User: A tryptophan in a loop near the target's C-terminus stands out at this binding site. The target is a cupin domain-containing protein from Actinomycetes, and the binder is a 75-residue minibinder.

Target sequence: MTANLARMQKANFVDEDEYELITIGRITKRMVTLEGASALLVRFPVGASVTEDAVKTGILDTDMCPMPHVAYILQGSLGVRQRSGSEEEFSAGDLMMLPPEHEAWTVGDEDCVFIEFMRGTSDVYDYWPEH

Starting binder: SDSEIVADLVYKLAPAYGLPSKELAELVLEKLPSGDIDLIRKVVKEIFEEVIPEPAASYLANIAVQLYQNRKKKQ

Here is the predicted structure of the unmutated complex.
């Protein structure tokens, strides 16, 4: 159970035997895991959104994504709106950090593809209010 | 065993969200007696509720159930 930080590790987003596939309506997440770390290759196809693909399909029982995200955008653009009404657009080359409680949608005519990852820090724990 | 599959999935999901993967996976092994889907969802939700609020805990439980079902199909 202790991570072996002395050895090199790799995982593969292409080999179906190496990732877990999460499907949220039309949105896909390919999850790979190293010792003590996980990353997701996420694809929002054209027309996809949290509302249409997660809320209306029933995987979320609330109106916005409740999860935090840290991700690097590889392709396309993602529109994001927070519950406060704040909006931002993230495009290829951006590093994106989303607090909990957001709507998100693919912008334009390209799929939005990003690598989502998080490694626990004190800042990460501050997104999860005490309960 | 079925509880080992679920524990492995929780171990993998937790670090994607900065959560304590080892501790949560150990709780699955302690609390989950079988591979019944409703029980998996309930136990996994309760375990995540130790460290995150609703509706996030229910979301991760739903994801864990989907991943468990995917693994059972490949077996």
């Amino acid at each position: 159970m202790t991570a072996n930080l002395a050895r090199m590790q790799k995982a593969n987003f292409v080999d179906e035997d190496e990732y877990e596939l999460i499907t949220i309506g039309r949105i896909t997440k390919r999850m790979v895991t190293l010792e003590g770390a996980s990353a997701l290759l996420v694809r929002f196809p054209v027309g996809a959104s949290v509302t249409e693909d997660a809320v209306k399909t029933g995987i979320l029982d609330t109106d916005m994504c409740p999860m935090p995200h840290v991700a690097y955008i590889l392709q396309g653009s993602l529109g994001v709106r927070q519950r406060s009404g704040s909006e931002e657009e993230f495009s290829a080359g951006d590093l994106m950090m989303l607090p909990p409680e957001h709507e998100a949608w693919t912008v334009g005519d390209e799929d939005c593809v990003f690598i989502e990852f998080m490694r626990g820090t004190s800042d990460v724990y501050d997104y999860w209010p005490e309960h | 065993s079925d509880s080992e599959i679920v524990a492995d999935l929780v171990y993998k999901l937790a670090p994607a969200y900065g959560l304590p993967s080892k501790e949560l996976a150990e709780l699955v092994l302690e609390k989950l007696p079988s591979g019944d889907i409703d029980l998996i969802r309930k136990v996994v939700k309760e375990i995540f509720e130790e460290v995150i609020p609703e509706p996030a805990a229910s979301y991760l439980a739903n994801i864990a159930v989907q991943l468990y079902q995917n693994r059972k199909k490949k077996q």

How do they meet?

Advisor: Mainly through binder helices 1 and 4, which lie against the target's strands and loops, while the binder loop before helix 4 meets that tryptophan, W128. All structures and changes in binding here are computed, not measured. Each round compares one substitution with the reference, the best design so far.

User: Would Q66V likely compromise the binder's hold on the target?

Advisor: Yes, the predicted hold is far weaker. In helix 4, binder Q66 hydrogen-bonds to the backbone of target T23, whereas valine only grazes target T23 and I59. A short, nonpolar side chain cannot supply that bond, which probably explains the loss.

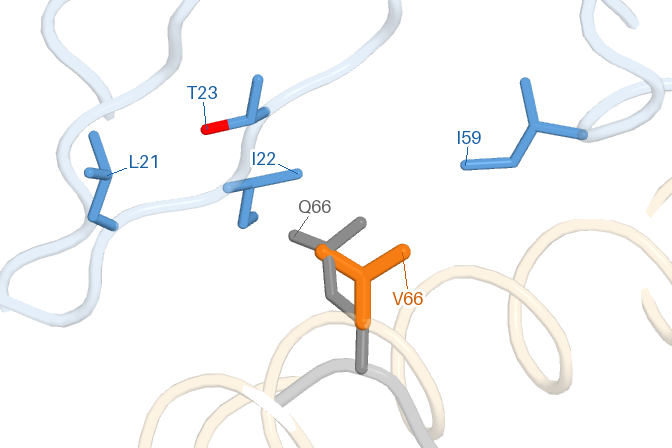
Q66V beside target L21, I22, T23 and I59, with the old side chain gray, the new one orange and target residues blue. In every panel, a dashed line is a polar contact in that particular model; the description keeps to bonds found in a majority of the models.

User: I'm curious whether G18H leaves the target bound more firmly than the reference does.

Advisor: No, much less firmly, by prediction. Binder G18, in a loop, just brushes target M118. Histidine rests against target M118 and V124, but binder K12 loses its backbone hydrogen bond to target S38. The loop may need glycine's small size or flexibility more than added contact.

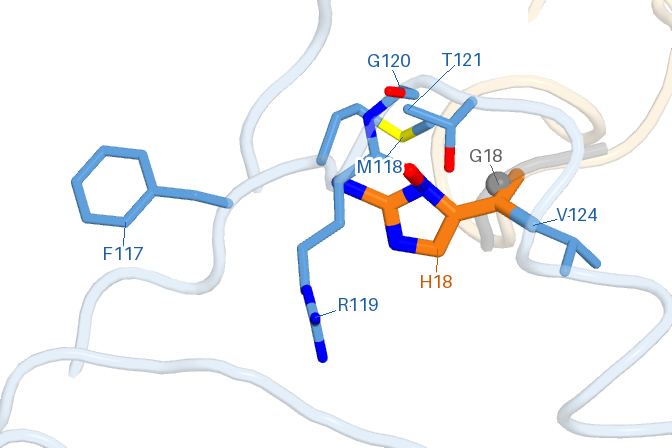
G18H with target M118, R119, T121 and V124.

User: True or false: Y59V would boost the binder's affinity.

Advisor: False; predicted affinity falls steeply. Binder Y59, in helix 4, lies against target I24, I59, L60 and M67. Valine touches target L60, P66 and M67 but misses both isoleucines, so it seems too small to cover this hydrophobic patch.

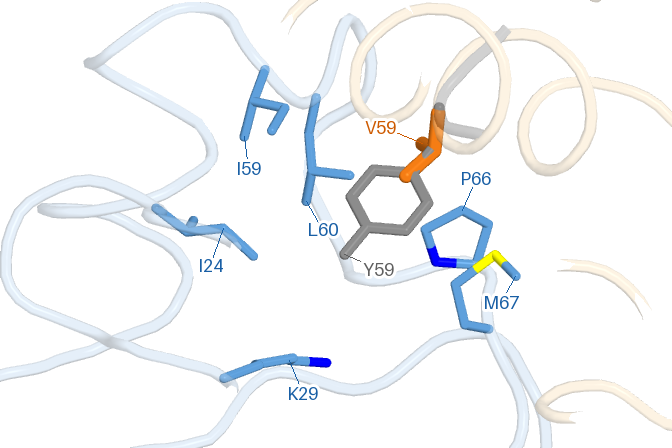
Y59V among target I24, I59, L60, P66 and M67.

User: What is the expected affinity change for the A16Q variant?

Advisor: An increase is expected, and this becomes the reference. Binder A16, in helix 1, scarcely reaches target S38, L40 and M118. Glutamine fits against target A39, L40 and M118 and hydrogen-bonds to S38 and the backbones of A39, E116 and F117, while its own backbone bonds to that of target R119. Its length and its amide, both donor and acceptor, plausibly satisfy polar groups that alanine cannot.

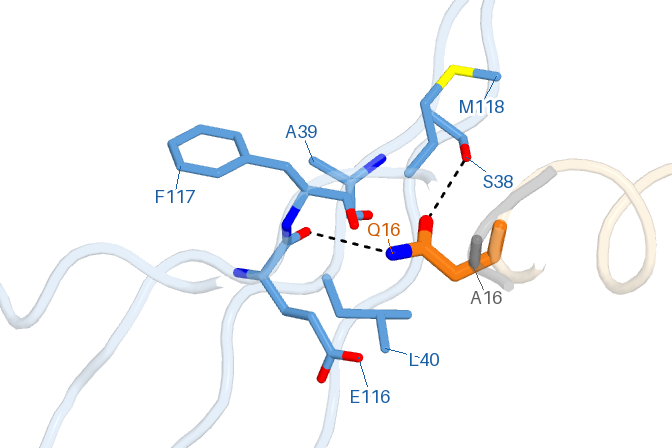
A16Q with target S38, A39, L40, E116, F117 and M118.

User: Will the target be bound less tightly after Y17M?

Advisor: Yes, less tightly in the model. Binder Y17, in helix 1, leans on target M67. Methionine also reaches target P68 and W128, but neighbouring binder Q16 loses its hydrogen bonds to target S38 and A39. The tyrosine may help keep that glutamine seated.

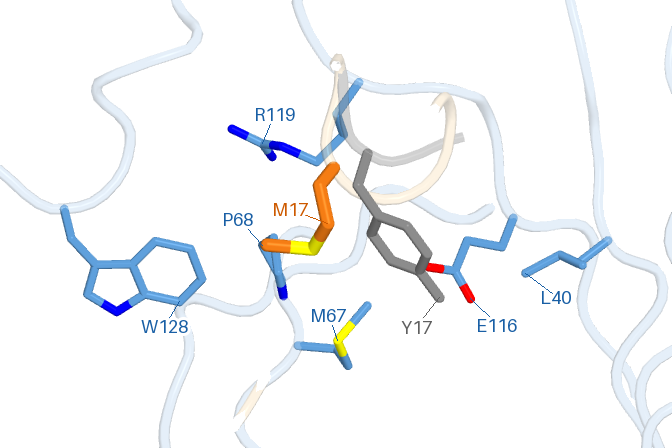
Y17M near target L40, M67, P68 and W128.

User: Will L60F let the binder engage the target more strongly?

Advisor: No, engagement is predicted to weaken. Either side chain at this helix 4 position touches target M67, so the ring finds no new partner, and binder Q16 no longer nestles against target A39. The extra bulk might shift the fit, though the contacts leave the cause unclear.

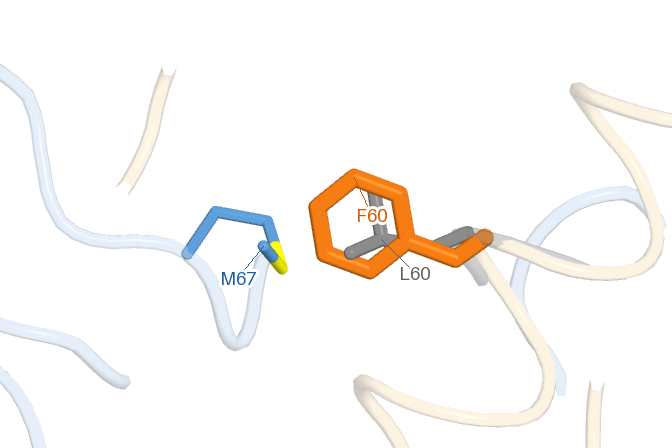
Binder substitution L60F beside target M67.

User: Would P15K likely compromise the binder's hold?

Advisor: Unlikely; the hold is predicted to tighten, and P15K joins A16Q in the reference. Binder P15 only skims target S38, M118 and R119. Lysine lies along target T33 and S38 and hydrogen-bonds to the backbone of E35. The gain could come from those contacts or from relieving helix 1 of a proline, which lacks the backbone NH that helices use.

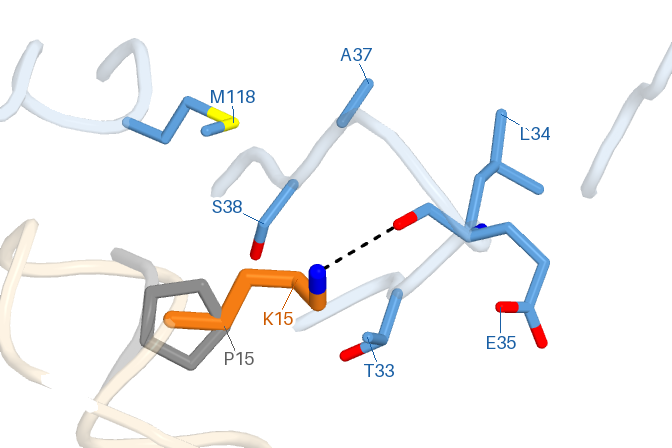
P15K with target T33, E35, S38 and M118.

User: Does I52L leave the target bound more firmly than the reference does?

Advisor: No, about as firmly, by prediction, so the binder keeps I52. Both isomers rest on target W128 from the binder's loop, suggesting that this hydrophobic contact tolerates either branching pattern.

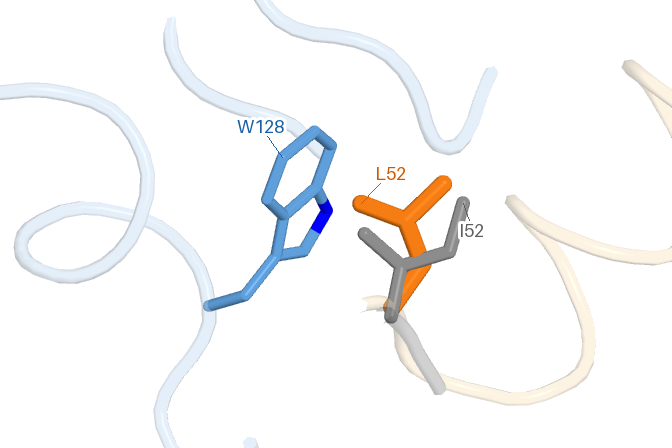
I52L beside target W128.

User: True or false: K15E would boost affinity.

Advisor: False; computed affinity stays about level, and the reference keeps K15. Glutamate gives up lysine's contacts with target T33, E35 and S38 and merely brushes L34, G36, M118 and R119. Since losing those contacts and reversing the charge costs so little, the earlier gain probably comes from removing proline.

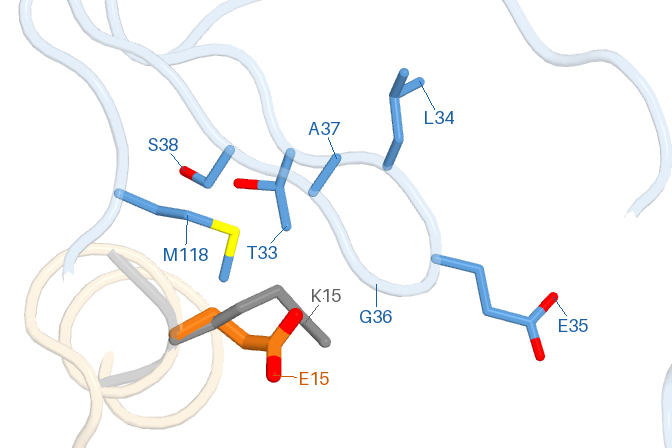
K15E near target T33, L34, E35, G36 and S38.

User: What affinity change is expected for I63V?

Advisor: None to speak of is predicted. Binder I63, in helix 4, touches target I22 and I59, and valine retains only I22. Binder Y59 picks up the contact with target I59, which may compensate for the shorter side chain.

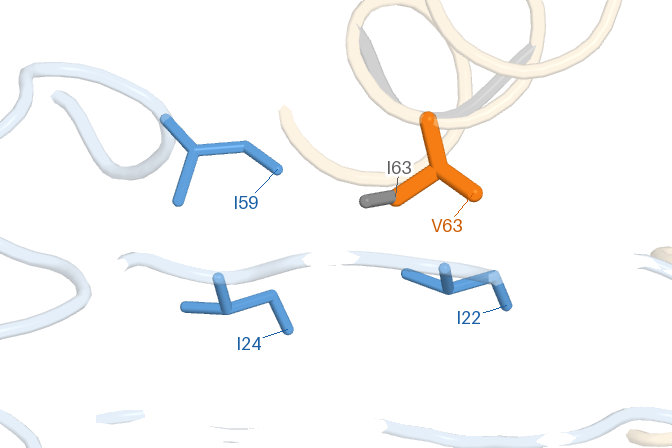
I63V with target I22, I24 and I59.

User: Will the target be bound less tightly after A56W?

Advisor: Yes, the model has it less tightly bound. Binder A56, early in helix 4, sits against target P66. Tryptophan adds a hydrogen bond to that residue's backbone and reaches target M67, W128 and P129. However, binder P53 loses target W128, and binder L60 loses target M67. The large ring appears to make its contacts by displacing its neighbours.

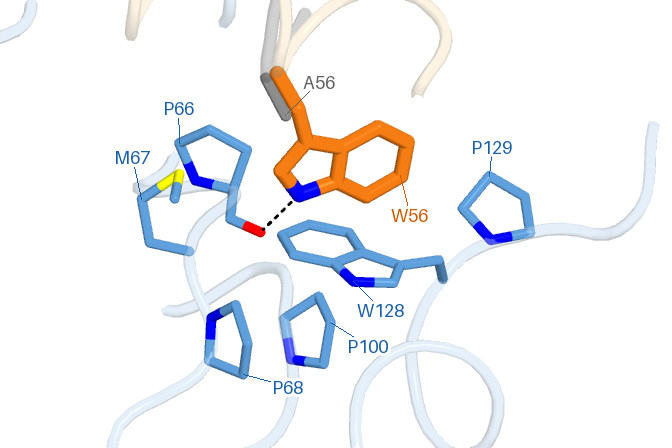
A56W among target P66, M67, W128 and P129.

User: Will A56G let the binder engage more strongly?

Advisor: No, predicted strength is about the same, and the binder keeps A56. Glycine reduces alanine's contact with target P66 to a light touch on P66 and M67. Taken with the tryptophan result, this suggests that staying small matters more here than making contact.

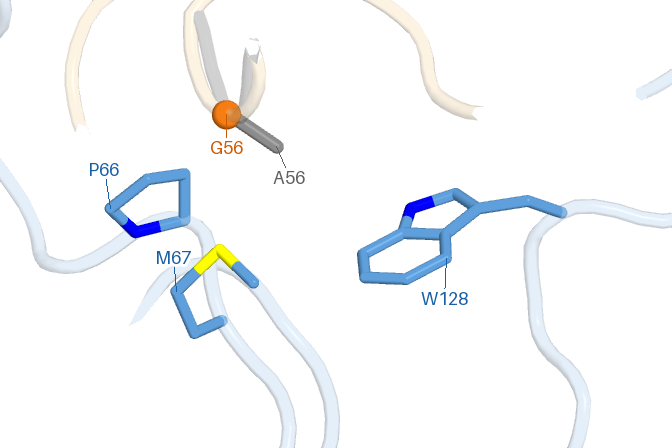
A56G near target P66, M67 and W128.

User: Would K15M likely compromise the hold on the target?

Advisor: Unlikely; the modelled hold hardly changes, so lysine stays. Methionine lacks the hydrogen bond to target E35 and settles against target G36, A37 and S38. Positive, negative and nonpolar side chains fare alike here, and all suit a helix, which again points to proline as the problem.

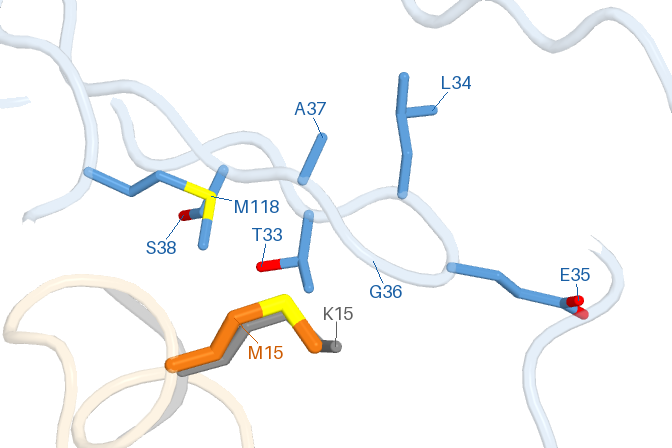
K15M with target E35, G36, A37 and S38.

User: I'm curious whether P53V binds the target more firmly than the reference.

Advisor: No, just about as firmly in the prediction. Valine takes over the loop proline's contact with target W128. Binder S58 gains a hydrogen bond to target D61, but binder E54 also brings its negative charge near that aspartate, and the effects may offset each other.

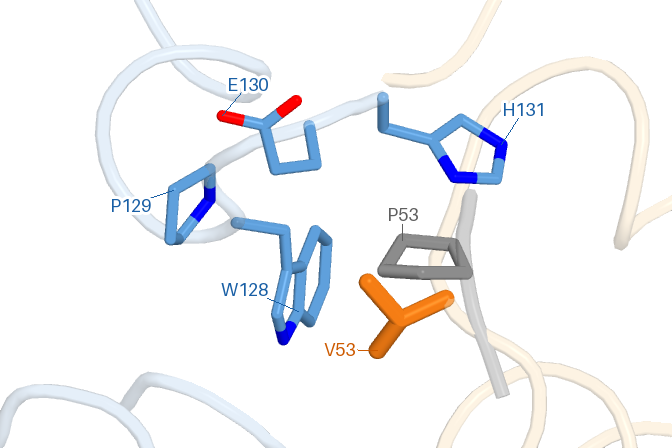
P53V beside target W128, P129, E130 and H131.

User: True or false: Y59F would boost the binder's affinity.

Advisor: False; predicted affinity is essentially level, and tyrosine remains. Phenylalanine keeps the contacts with target I24, L60 and M67 and adds target I59. The hydroxyl therefore looks dispensable, while the ring supplies coverage that valine lacks.

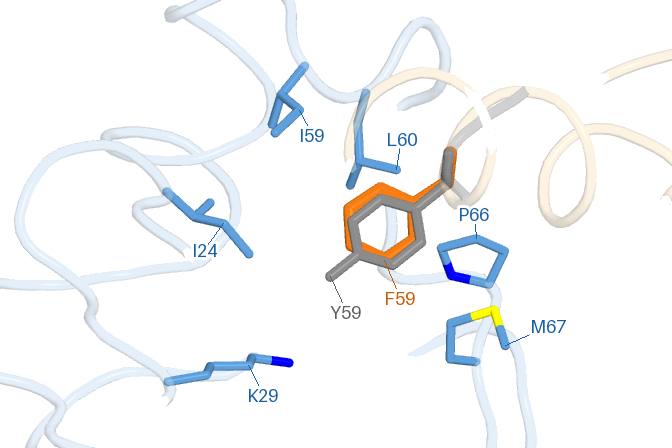
Y59F among target I24, K29, I59, L60 and M67.

User: What is the expected affinity change with P53L?

Advisor: Little or none is expected. Leucine touches target P129 where proline touches W128, and binder Y17 now meets that tryptophan. As with valine, the binder's loop seems able to accommodate another nonpolar residue without benefiting.

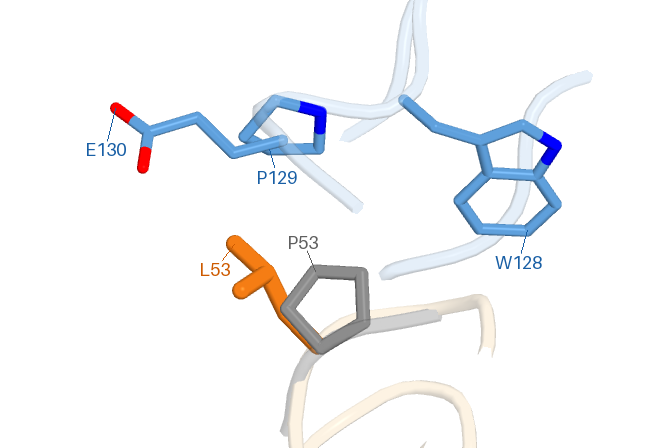
P53L near target W128, P129 and E130.

User: Will the target be bound less tightly after L39E?

Advisor: No, about equally tightly, as computed. Binder position 39 lies in helix 3, where neither leucine nor glutamate makes lasting contact with the target. The new charge presumably sits too far from the interface to matter.

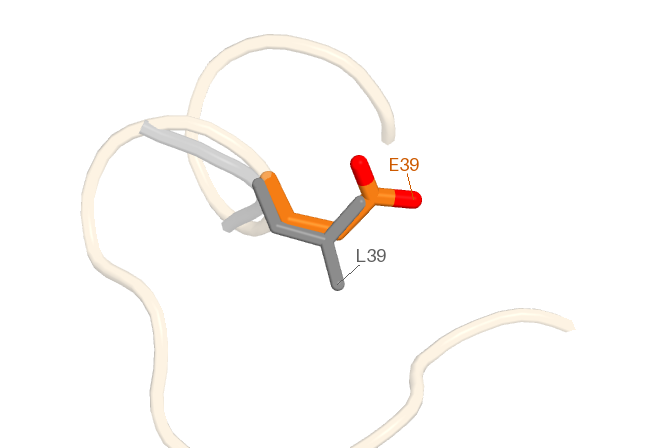
L39E, with no target residue close enough to be drawn.

User: Will Y59K let the binder engage the target more strongly?

Advisor: No, far less strongly, by prediction. Lysine touches target L60, P66 and M67, but loses tyrosine's contact with target I24 and puts a positive charge near target K29. Like valine, it lacks the ring that seems to suit this patch, and repulsion may add to the cost.

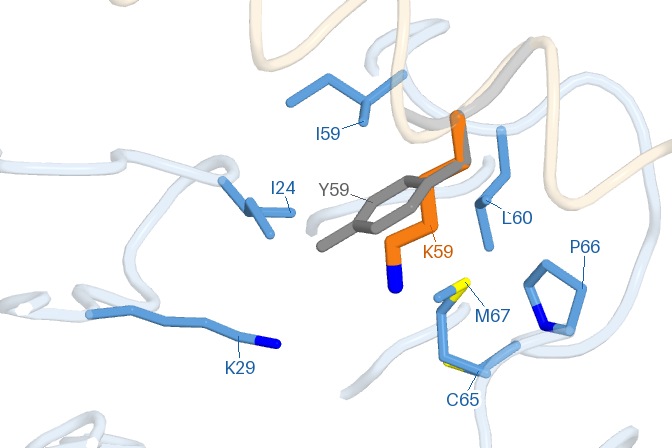
Y59K with target I24, K29, L60, P66 and M67.

User: Would K74Q likely compromise the binder's hold?

Advisor: Unlikely; the predicted hold stays much the same, and the reference is unchanged. Binder K74, at the end of helix 4, only grazes target E16, and glutamine has no persistent target contact. So faint an encounter between opposite charges apparently contributes little.

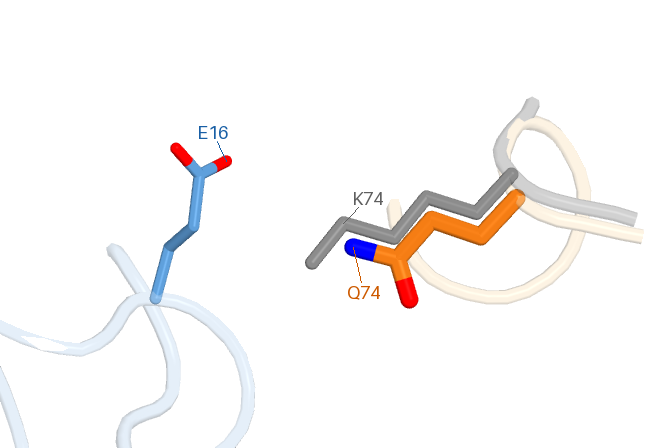
K74Q beside target E16.

User: Which design ranks best overall?

Advisor: The one carrying A16Q and P15K. It is predicted to bind far better than the starting binder, and its interface is modelled with confidence.

Its sequence: SDSEIVADLVYKLAKQYGLPSKELAELVLEKLPSGDIDLIRKVVKEIFEEVIPEPAASYLANIAVQLYQNRKKKQ

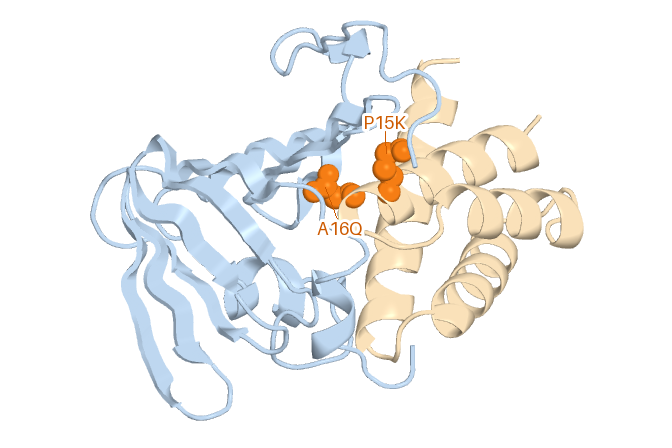
The whole final complex, with the target pale blue, the binder pale orange and the side chains changed by P15K and A16Q as orange spheres.

User: What does this target want from a binder?

Advisor: The predictions favor amide side chains that reach the target's backbone, together with an aromatic ring on its hydrophobic patch. That means glutamine at binder position 16, bonding around target S38, A39 and F117, and glutamine at binder position 66, bonding to target T23. Binder position 59 does best with tyrosine or phenylalanine over target I24, L60 and M67.

Around these, the predictions favor keeping binder Y17, G18 and L60, with a small residue at 56 and a helix-friendly one at 15, whatever its charge. Binder positions 52, 53 and 63 accept the nonpolar replacements tried, and 39 and 74 appear to matter little. The modelled interface also has salt bridges from binder K12 and R71 to target E20, and hydrogen bonds from binder N62 and N70 to the target's backbone, though no round tests them.

The binder choices to avoid, according to the predictions, are proline at 15, valine or lysine at 59, valine at 66, methionine at 17, and the added bulk of histidine at 18, tryptophan at 56 or phenylalanine at 60. Touching more of the target is not enough when neighbouring residues lose their own contacts.